Biochemist: How does a nanobody grip exposed beta strands and loops where small polar and nonpolar side chains lie among charged ones? It must bury surface without stranding a charge.

Structural biologist: That is the problem on this acyl-CoA thioesterase from Xanthobacter tagetidis. All structures and outcomes here, including any effect on binding, are computational predictions rather than measurements.

Biochemist: The target sequence is MERAQDSAGAPEPGAPVSLDIKVRFSDLDASGHLNNANIVKYIEEARILYYKTVTGMAIPRDLDHWVLAEILVSYRAVGRFDDDIRITIKVPWIKRSSAGWAFTLTRLADGALIAEGSGVHVHVDQATGRGSAIPDRWRQAILDHEGIATGAPAG

The starting nanobody, our first baseline, is QVQLQESGGGLVQAGGSLRLSCAASGRTFNIFFMGWYRQAPGKERELVATIDSGGYAFYADSVRGRFTIARDNAKNTVYLQMNSLNPEDTAVYYCNARAFDFSERKFYDYWGQGTQVTVSS

Predicted starting complex, target first:
């Protein structure tokens, strides 16, 4: 059983959030490959799409409370000019003030895995700069979308 | 941990059809890709088809137009419909899933036990 929730009233996982981006000439590094830094920017764009579509956050206003604490990217293959790249992003865990992200980047033409990885995004109190509770409405939306059972131990 | 269970293999005459199934269990909500690979005697394991969590599919050139991969996310099951089979499709077919393990913070490939497909001439 992959989910702990009873099927009565239990949400189905939402459609995976994916963003398709075409690699532009300006996204290349001096060697002619998709710049590793732009891969991080593509991941951010996908994360923004997730926030907008899953939680209904008002962008950019609600982002003022979020900081990227950590990102790890494993580069598996090079991206090239004019490739269509699909970024797929999920939230495998969520704690009181932080959420863990996982992502993949694939080339649509041949299915090649360009990059994959994870990161941590922290909700902060702007007045103190310290982690603060993720609002329940956003927390619940993420849990419902990802199909994460409520009542699971906080990590 | 993701566990994969294949079914649907067997013996079929050339020109025939077979449908393979693979059910995933365990921590399935972190699966990013599922797919089918095959290994014929004396050959390396090769990709047949993959499908991402959104349903976008990729096919090896040797099976394009004859095989169709589909995913039922509610059942965490992937299917491979194989039509117009020929003896060169004879192989052990393996289900694969690539999933993120948040406790290890890594992606892993998980494999089924394999199911034999034999196409007789």
């Amino acid at each position: 059983m992959e989910r702990a929730q009873d099927s009565a009233g239990a949400p189905e996982p939402g459609a995976p959030v994916s963003l398709d981006i075409k690699v532009r000439f300006s996204d290349l590094d001096a060697s002619g490959h998709l710049n590793n830094a732009n891969i991080v920017k593509y991941i951010e764009e996908a994360r923004i799409l997730y926030y907008k579509t899953v939680t209904g956050m008002a962008i950019p206003r609600d982002l003022d409370h979020w900081v990227l604490a950590e990102i790890l990217v494993s580069y598996r293959a090079v991206g090239r000019f004019d490739d269509d790249i699909r970024i797929t992003i999920k939230v495998p865990w969520i704690k009181r003030s932080s959420a863990g992200w996982a992502f993949t980047l694939t080339r649509l033409a041949d299915g090649a895995l360009i990059a994959e990885g994870s990161g941590v995004h922290v909700h902060v109190d702007q007045a103190t700069g310290r982690g603060s509770a993720i609002p329940d409405r956003w927390r619940q939306a993420i849990l419902d979308h990802e199909g994460i059972a409520t009542g699971a131990p906080a990590g | 941990q993701v566990q994969l269970q294949e079914s649907g293999g067997g013996l079929v005459q050339a020109g025939g059809s077979l449908r393979l199934s693979c059910a995933a269990s365990g921590r399935t909500f972190n699966i990013f890709f599922m797919g089918w690979y095959r290994q014929a005697p004396g050959k390396e394991r090769e990709l047949v088809a993959t499908i991402d969590s959104g349903g976008y599919a990729f096919y090896a050139d040797s099976v394009r137009g004859r095989f169709t991969i589909a995913r039922d996310n509610a059942k965490n099951t992937v299917y491979l419909q194989m039509n117009s089979l020929n003896p060169e499709d004879t192989a052990v077919y393996y289900c694969n899933a690539r999933a993120f393990d948040f406790s290890e913070r890594k992606f892993y490939d998980y494999w089924g036990q394999g199911t034999q497909v034999t196409v007789s001439s």

Numbering is sequential along each chain, not by an antibody scheme. The first mutant changes Arg27 to Tyr and Phe29 to Leu in CDR1, and Phe58 to Leu in CDR2. What do the originals touch?

Structural biologist: Arg27 has no persistent partner, Phe29's backbone hydrogen-bonds to target Lys90, and Phe58 lies against the target loop at Asp110 and Gly111. The mutant ranks higher and becomes the baseline. Tyr27 grazes target Ala154, Leu29 keeps the backbone bond, and Leu58 retains only Asp110. These contacts do not explain the gain.

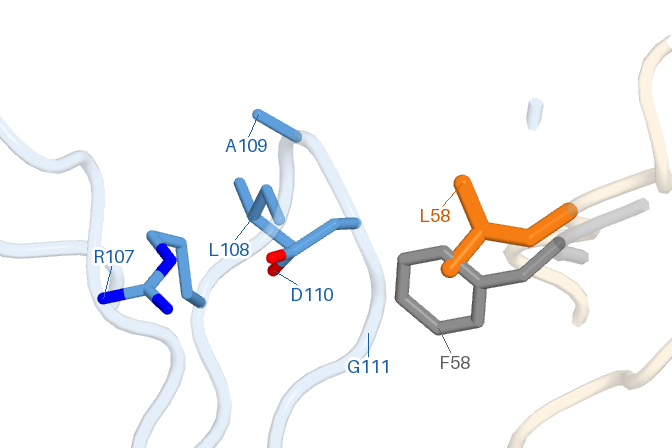
Phe58 to Leu near target Asp110 and Gly111, with the old side chain gray, the new one orange and target residues blue. In every panel, a dashed line is a polar contact in that particular model; the description keeps to bonds found in a majority of the models.

Biochemist: What about Phe32 to Tyr, in CDR1?

Structural biologist: Phe32 rests on the target's strands, against Thr88, Lys90, Ala102, Phe103 and Thr104. Predicted affinity is far lower, and no reliable pose emerges. The added hydroxyl probably lacks room or a partner to compensate for losing water.

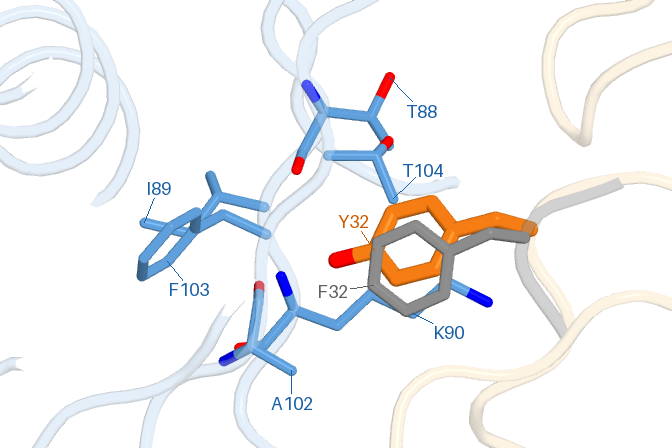
Phe32 to Tyr, overlaid on the baseline pose, near target Thr88, Lys90 and Ala102.

Biochemist: And Phe32 to Tyr together with Gly54 to Lys?

Structural biologist: Gly54, in CDR2, only brushes target Pro16, while Phe32 covers the strands. This pair also ranks far lower, with no dependable placement. Tyr32 could account for that by itself, so we learn little about the lysine.

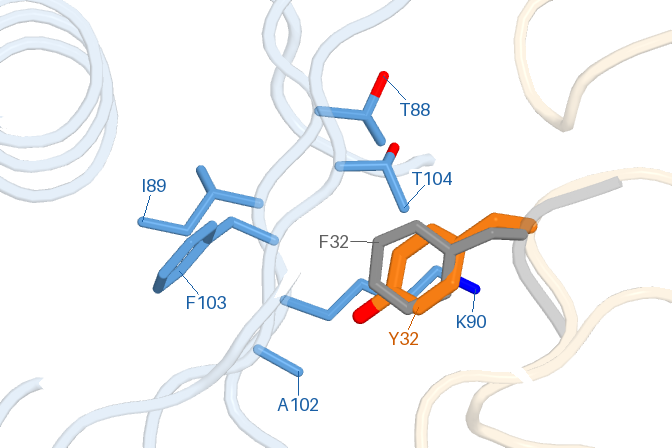
Phe32 to Tyr, overlaid on the baseline pose, near target Lys90, Phe103 and Thr104.

Biochemist: Suppose we change Ser53 to Arg, Gly54 to Asn and Arg98 to Phe.

Structural biologist: Ser53 and Gly54 sit by target Pro16. Arg98, in CDR3, touches target Leu113 and forms a salt bridge with Glu116, although the target's like-charged Arg76 is close. The calculation strongly disfavors this mutant and leaves its pose uncertain. Phenylalanine cannot form that bridge, which is one possible cause.

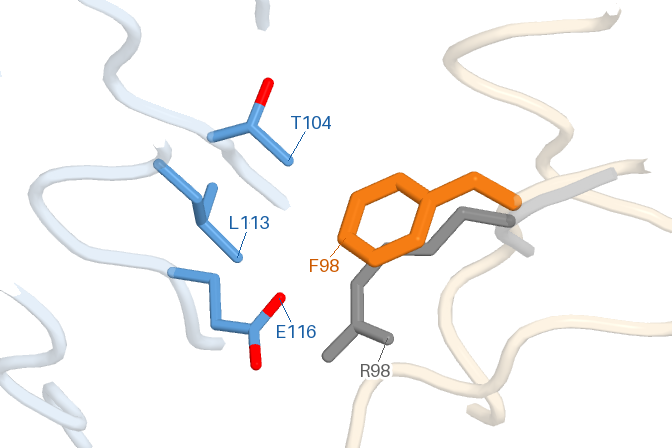
Arg98 to Phe, overlaid on the baseline pose, near target Leu113 and Glu116.

Biochemist: What about just Gly54 to Asn and Arg98 to Phe?

Structural biologist: Ser53 stays against target Pro16, while the neighboring glycine and the partner of target Glu116 change. This mutant too underperforms badly in silico, without a trustworthy pose. Arg53 is therefore not needed for the drop, but the other two substitutions remain entangled.

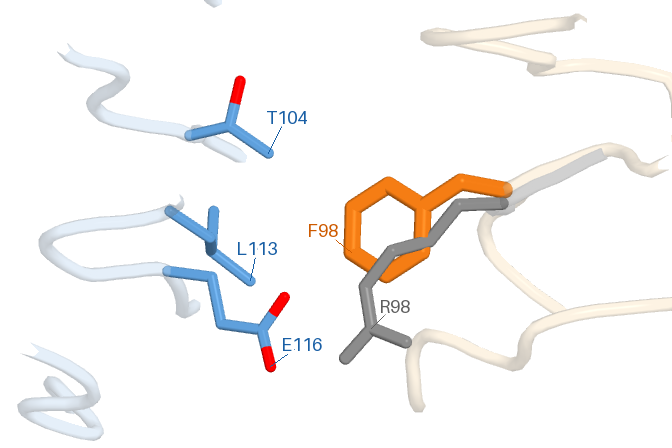
Arg98 to Phe, overlaid on the baseline pose, near target Thr104, Leu113 and Glu116.

Biochemist: How does Tyr56 to Asp fare, in CDR2?

Structural biologist: Tyr56 leans on target Leu108 and hydrogen-bonds to its backbone. The substitution is predicted to destabilize the complex greatly, and the model settles on no clear arrangement. Short, charged aspartate is presumably unable to cover the leucine or reach its backbone.

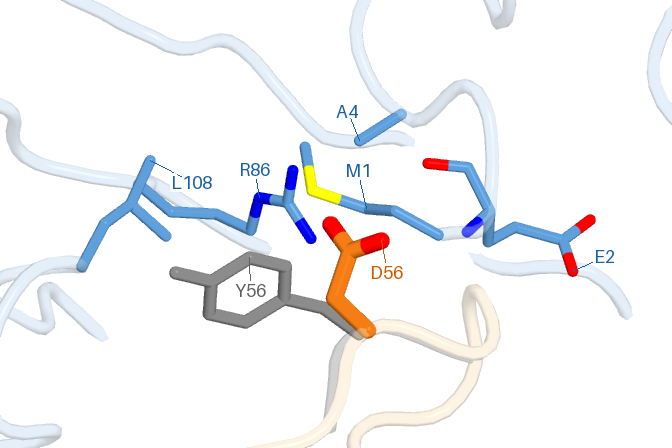
Tyr56 to Asp, overlaid on the baseline pose, near target Arg86 and Leu108.

Biochemist: Take Asn30 to Lys with Arg98 to Ser.

Structural biologist: Asn30, in CDR1, skims target Lys90 and Pro92, and Arg98 pairs with target Glu116. The mutant ranks far below the baseline and cannot be placed reliably. Serine gives up the salt bridge, and the new lysine may repel Lys90. Either could matter.

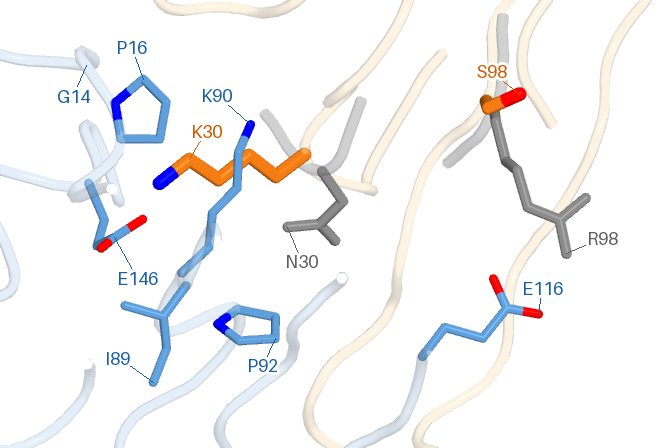
Asn30 to Lys and Arg98 to Ser, overlaid on the baseline pose, near target Lys90, Pro92 and Glu116.

Biochemist: What of Leu29 to Glu, Asp52 to Glu and Tyr56 to Trp?

Structural biologist: Leu29's backbone bonds to target Lys90, Asp52 in CDR2 forms a salt bridge with target Arg86, and Tyr56 holds target Leu108. Predicted affinity falls sharply, and the pose is unresolved. Glu52 keeps the charge but lengthens its reach, and Trp56 trades the hydroxyl for bulk, so geometry may be at fault.

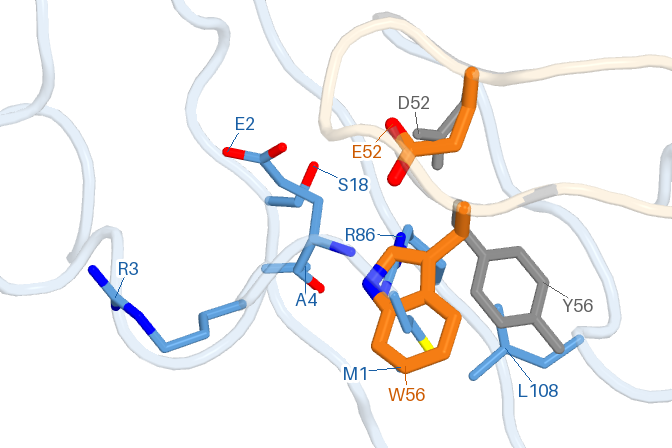
Asp52 to Glu and Tyr56 to Trp, overlaid on the baseline pose, near target Arg86 and Leu108.

Biochemist: Consider Gly54 to Ser, Tyr56 to Phe and Arg98 to Gln.

Structural biologist: The originals meet target Pro16, Leu108 and Glu116, respectively. The combination is heavily disfavored by the calculation, with no convincing pose. Phe56 lacks the hydroxyl and Gln98 the charge, so modest-looking substitutions may remove polar anchors on separate loops at once.

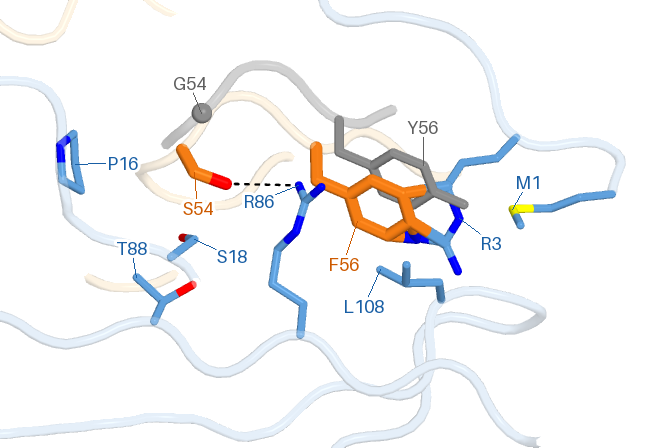
Gly54 to Ser and Tyr56 to Phe near target Pro16, Arg86 and Leu108.

Biochemist: And Tyr27 to Phe, Ile31 to Val and Phe100 to Trp?

Structural biologist: Tyr27 grazes target Ala154, and Ile31's backbone bonds to target Lys90. Phe100, in CDR3, nestles against target Pro92, Ala102 and Ser118. This mutant ranks much lower, and its placement is doubtful. Tryptophan may be too large there, though it is not tested alone.

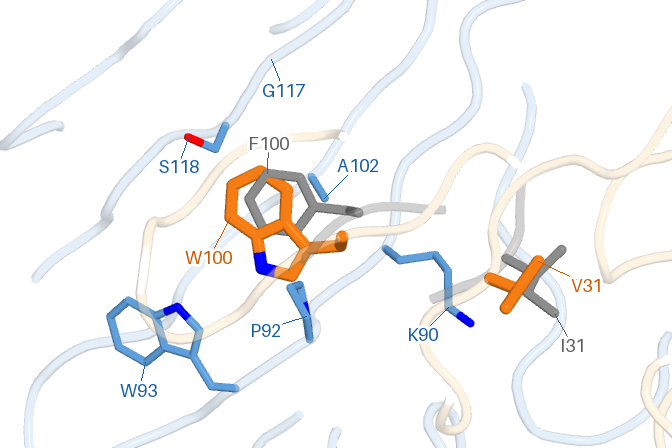
Ile31 to Val and Phe100 to Trp near target Lys90, Pro92, Ala102 and Ser118.

Biochemist: What happens with Gly54 to Asn and Arg105 to Tyr?

Structural biologist: Gly54 is beside target Pro16, and Arg105 in CDR3 forms a salt bridge with target Glu70. The pair underperforms severely in silico, leaving no credible pose. Losing the bridge is a plausible cause, but every mutant carrying Asn54 drops this far, so the loop may also need glycine's flexibility.

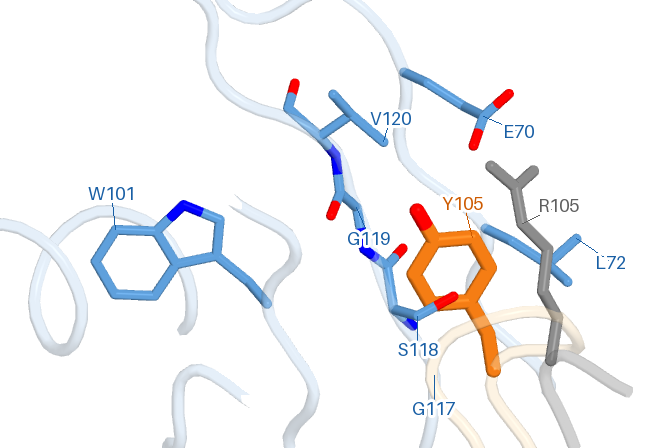
Arg105 to Tyr, overlaid on the baseline pose, near target Glu70 and Val120.

Biochemist: Now Ile31 to Trp, Asp52 to Tyr and Tyr56 to Gly.

Structural biologist: These residues hold target Lys90, Arg86 and Leu108, respectively. The mutant ranks lower, so the baseline stands. Trp31 keeps the backbone bond, Tyr52 lies on target Thr106, and Gly56 just reaches Arg86. New hydrogen bonds link Asn30 to target Lys90, and the backbones of Gly54 and Gly55 to target Ser18 and Arg86. Leu29 loses its bond, however, and Phe33 leaves target Thr104. The gains apparently cannot offset these losses plus the missing salt bridge and Leu108 contact.

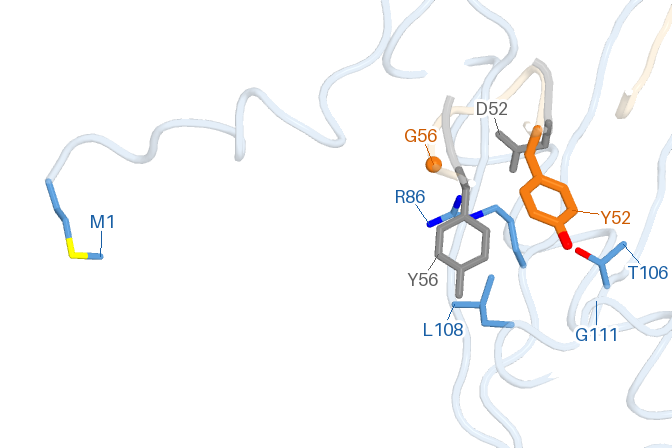
Asp52 to Tyr and Tyr56 to Gly near target Arg86, Thr106 and Leu108.

Biochemist: How about Ser53 to Met with Ser103 to Gln?

Structural biologist: Ser53 touches target Pro16, while Ser103 in CDR3 has no lasting contact. Predicted affinity is higher, and this becomes the baseline. Met53 reaches both Pro16 and target Lys90, while Gln103 remains unengaged. Asn30 now packs against Lys90 and Phe107 against target Phe103, although Ile31's backbone bond disappears. Methionine's flexible, nonpolar chain suits a proline ring and a lysine's hydrocarbon stem, making it the likelier contributor, but it is not isolated.

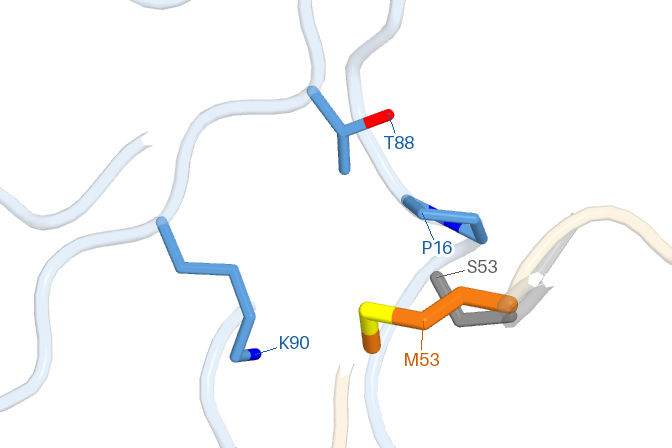
Ser53 to Met near target Pro16, Thr88 and Lys90.

Biochemist: What about Tyr27 to Lys, Gly55 to Leu and Arg98 to Tyr?

Structural biologist: In this baseline, Tyr27 and Gly55 have no regular partner, and Arg98 pairs with target Glu116 near Arg76. The calculation disfavors the mutant. Lys27 and Leu55 find no stable contact, while Tyr98 packs against target Leu113 and Glu116 and hydrogen-bonds to the latter. That neutral bond may be worth less than the salt bridge, even with the nearby repulsion gone, though the other substitutions could contribute.

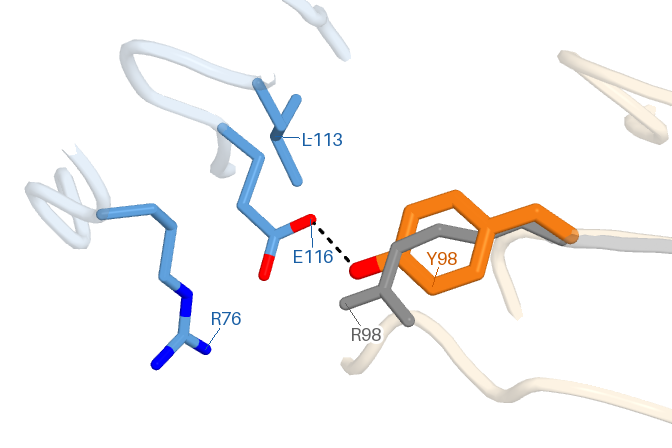
Arg98 to Tyr near target Arg76, Leu113 and Glu116.

Biochemist: And Tyr27 to Gly with Phe32 to Leu?

Structural biologist: Tyr27 is off the interface, whereas Phe32 still spans the target strands from Thr88 to Thr104. The pair is predicted to destabilize the complex substantially, and no firm pose results. Leucine may fill the space less well than a flat ring, which, together with the tyrosine result, suggests a close fit to phenylalanine. Gly27 might also loosen CDR1.

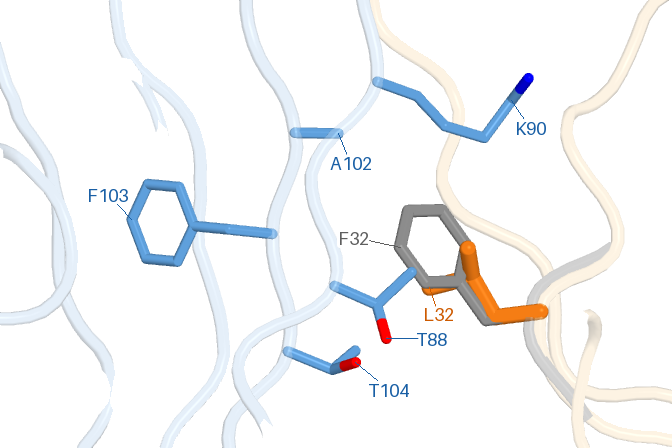
Phe32 to Leu, overlaid on the baseline pose, near target Thr88, Ala102 and Thr104.

Biochemist: What does Leu58 to Ile do?

Structural biologist: Leu58 contacts target Asp110. The mutant outperforms the baseline in silico and replaces it. Ile58 touches both Asp110 and target Gly111. Since the side chains are isomers, shape is the likely reason: branching nearer the backbone seems to fit this loop better.

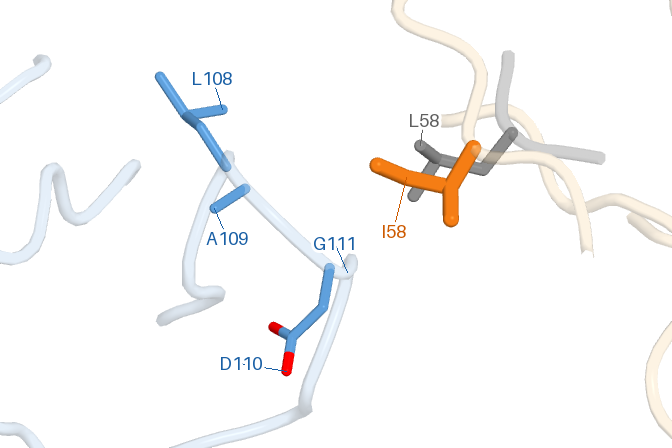
Leu58 to Ile near target Asp110 and Gly111.

Biochemist: Which design is best overall?

Structural biologist: That one, which carries Tyr27, Leu29, Met53, Ile58 and Gln103. It ranks far above the starting nanobody, with a confidently predicted interface.

Its sequence is QVQLQESGGGLVQAGGSLRLSCAASGYTLNIFFMGWYRQAPGKERELVATIDMGGYAIYADSVRGRFTIARDNAKNTVYLQMNSLNPEDTAVYYCNARAFDFQERKFYDYWGQGTQVTVSS

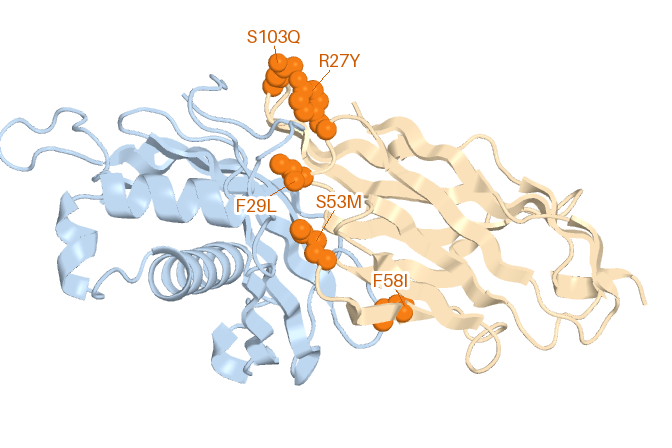
The final complex, with the target pale blue, the binder pale orange and side chains that differ from the start as orange spheres.

Biochemist: So what does this target want from a binder?

Structural biologist: The predictions favor aromatic cover over its strands and adjoining loops, supplied by binder Phe32, Phe33, Phe100 and Phe107, with Phe102 against target Trp93. They favor keeping Tyr56's ring and hydroxyl at target Leu108, and Leu29's backbone bond to target Lys90. Binder Asp52, Arg98 and Arg105 supply opposite charges to target Arg86, Glu116 and Glu70. Isoleucine is preferred to leucine at binder position 58, and a flexible nonpolar chain probably suits 53.

The clearest things to avoid are tyrosine at binder position 32 and aspartate at 56. Replacing Gly54, enlarging Phe100 or giving up a salt bridge also looks risky in the predictions, although that evidence comes only from combined substitutions.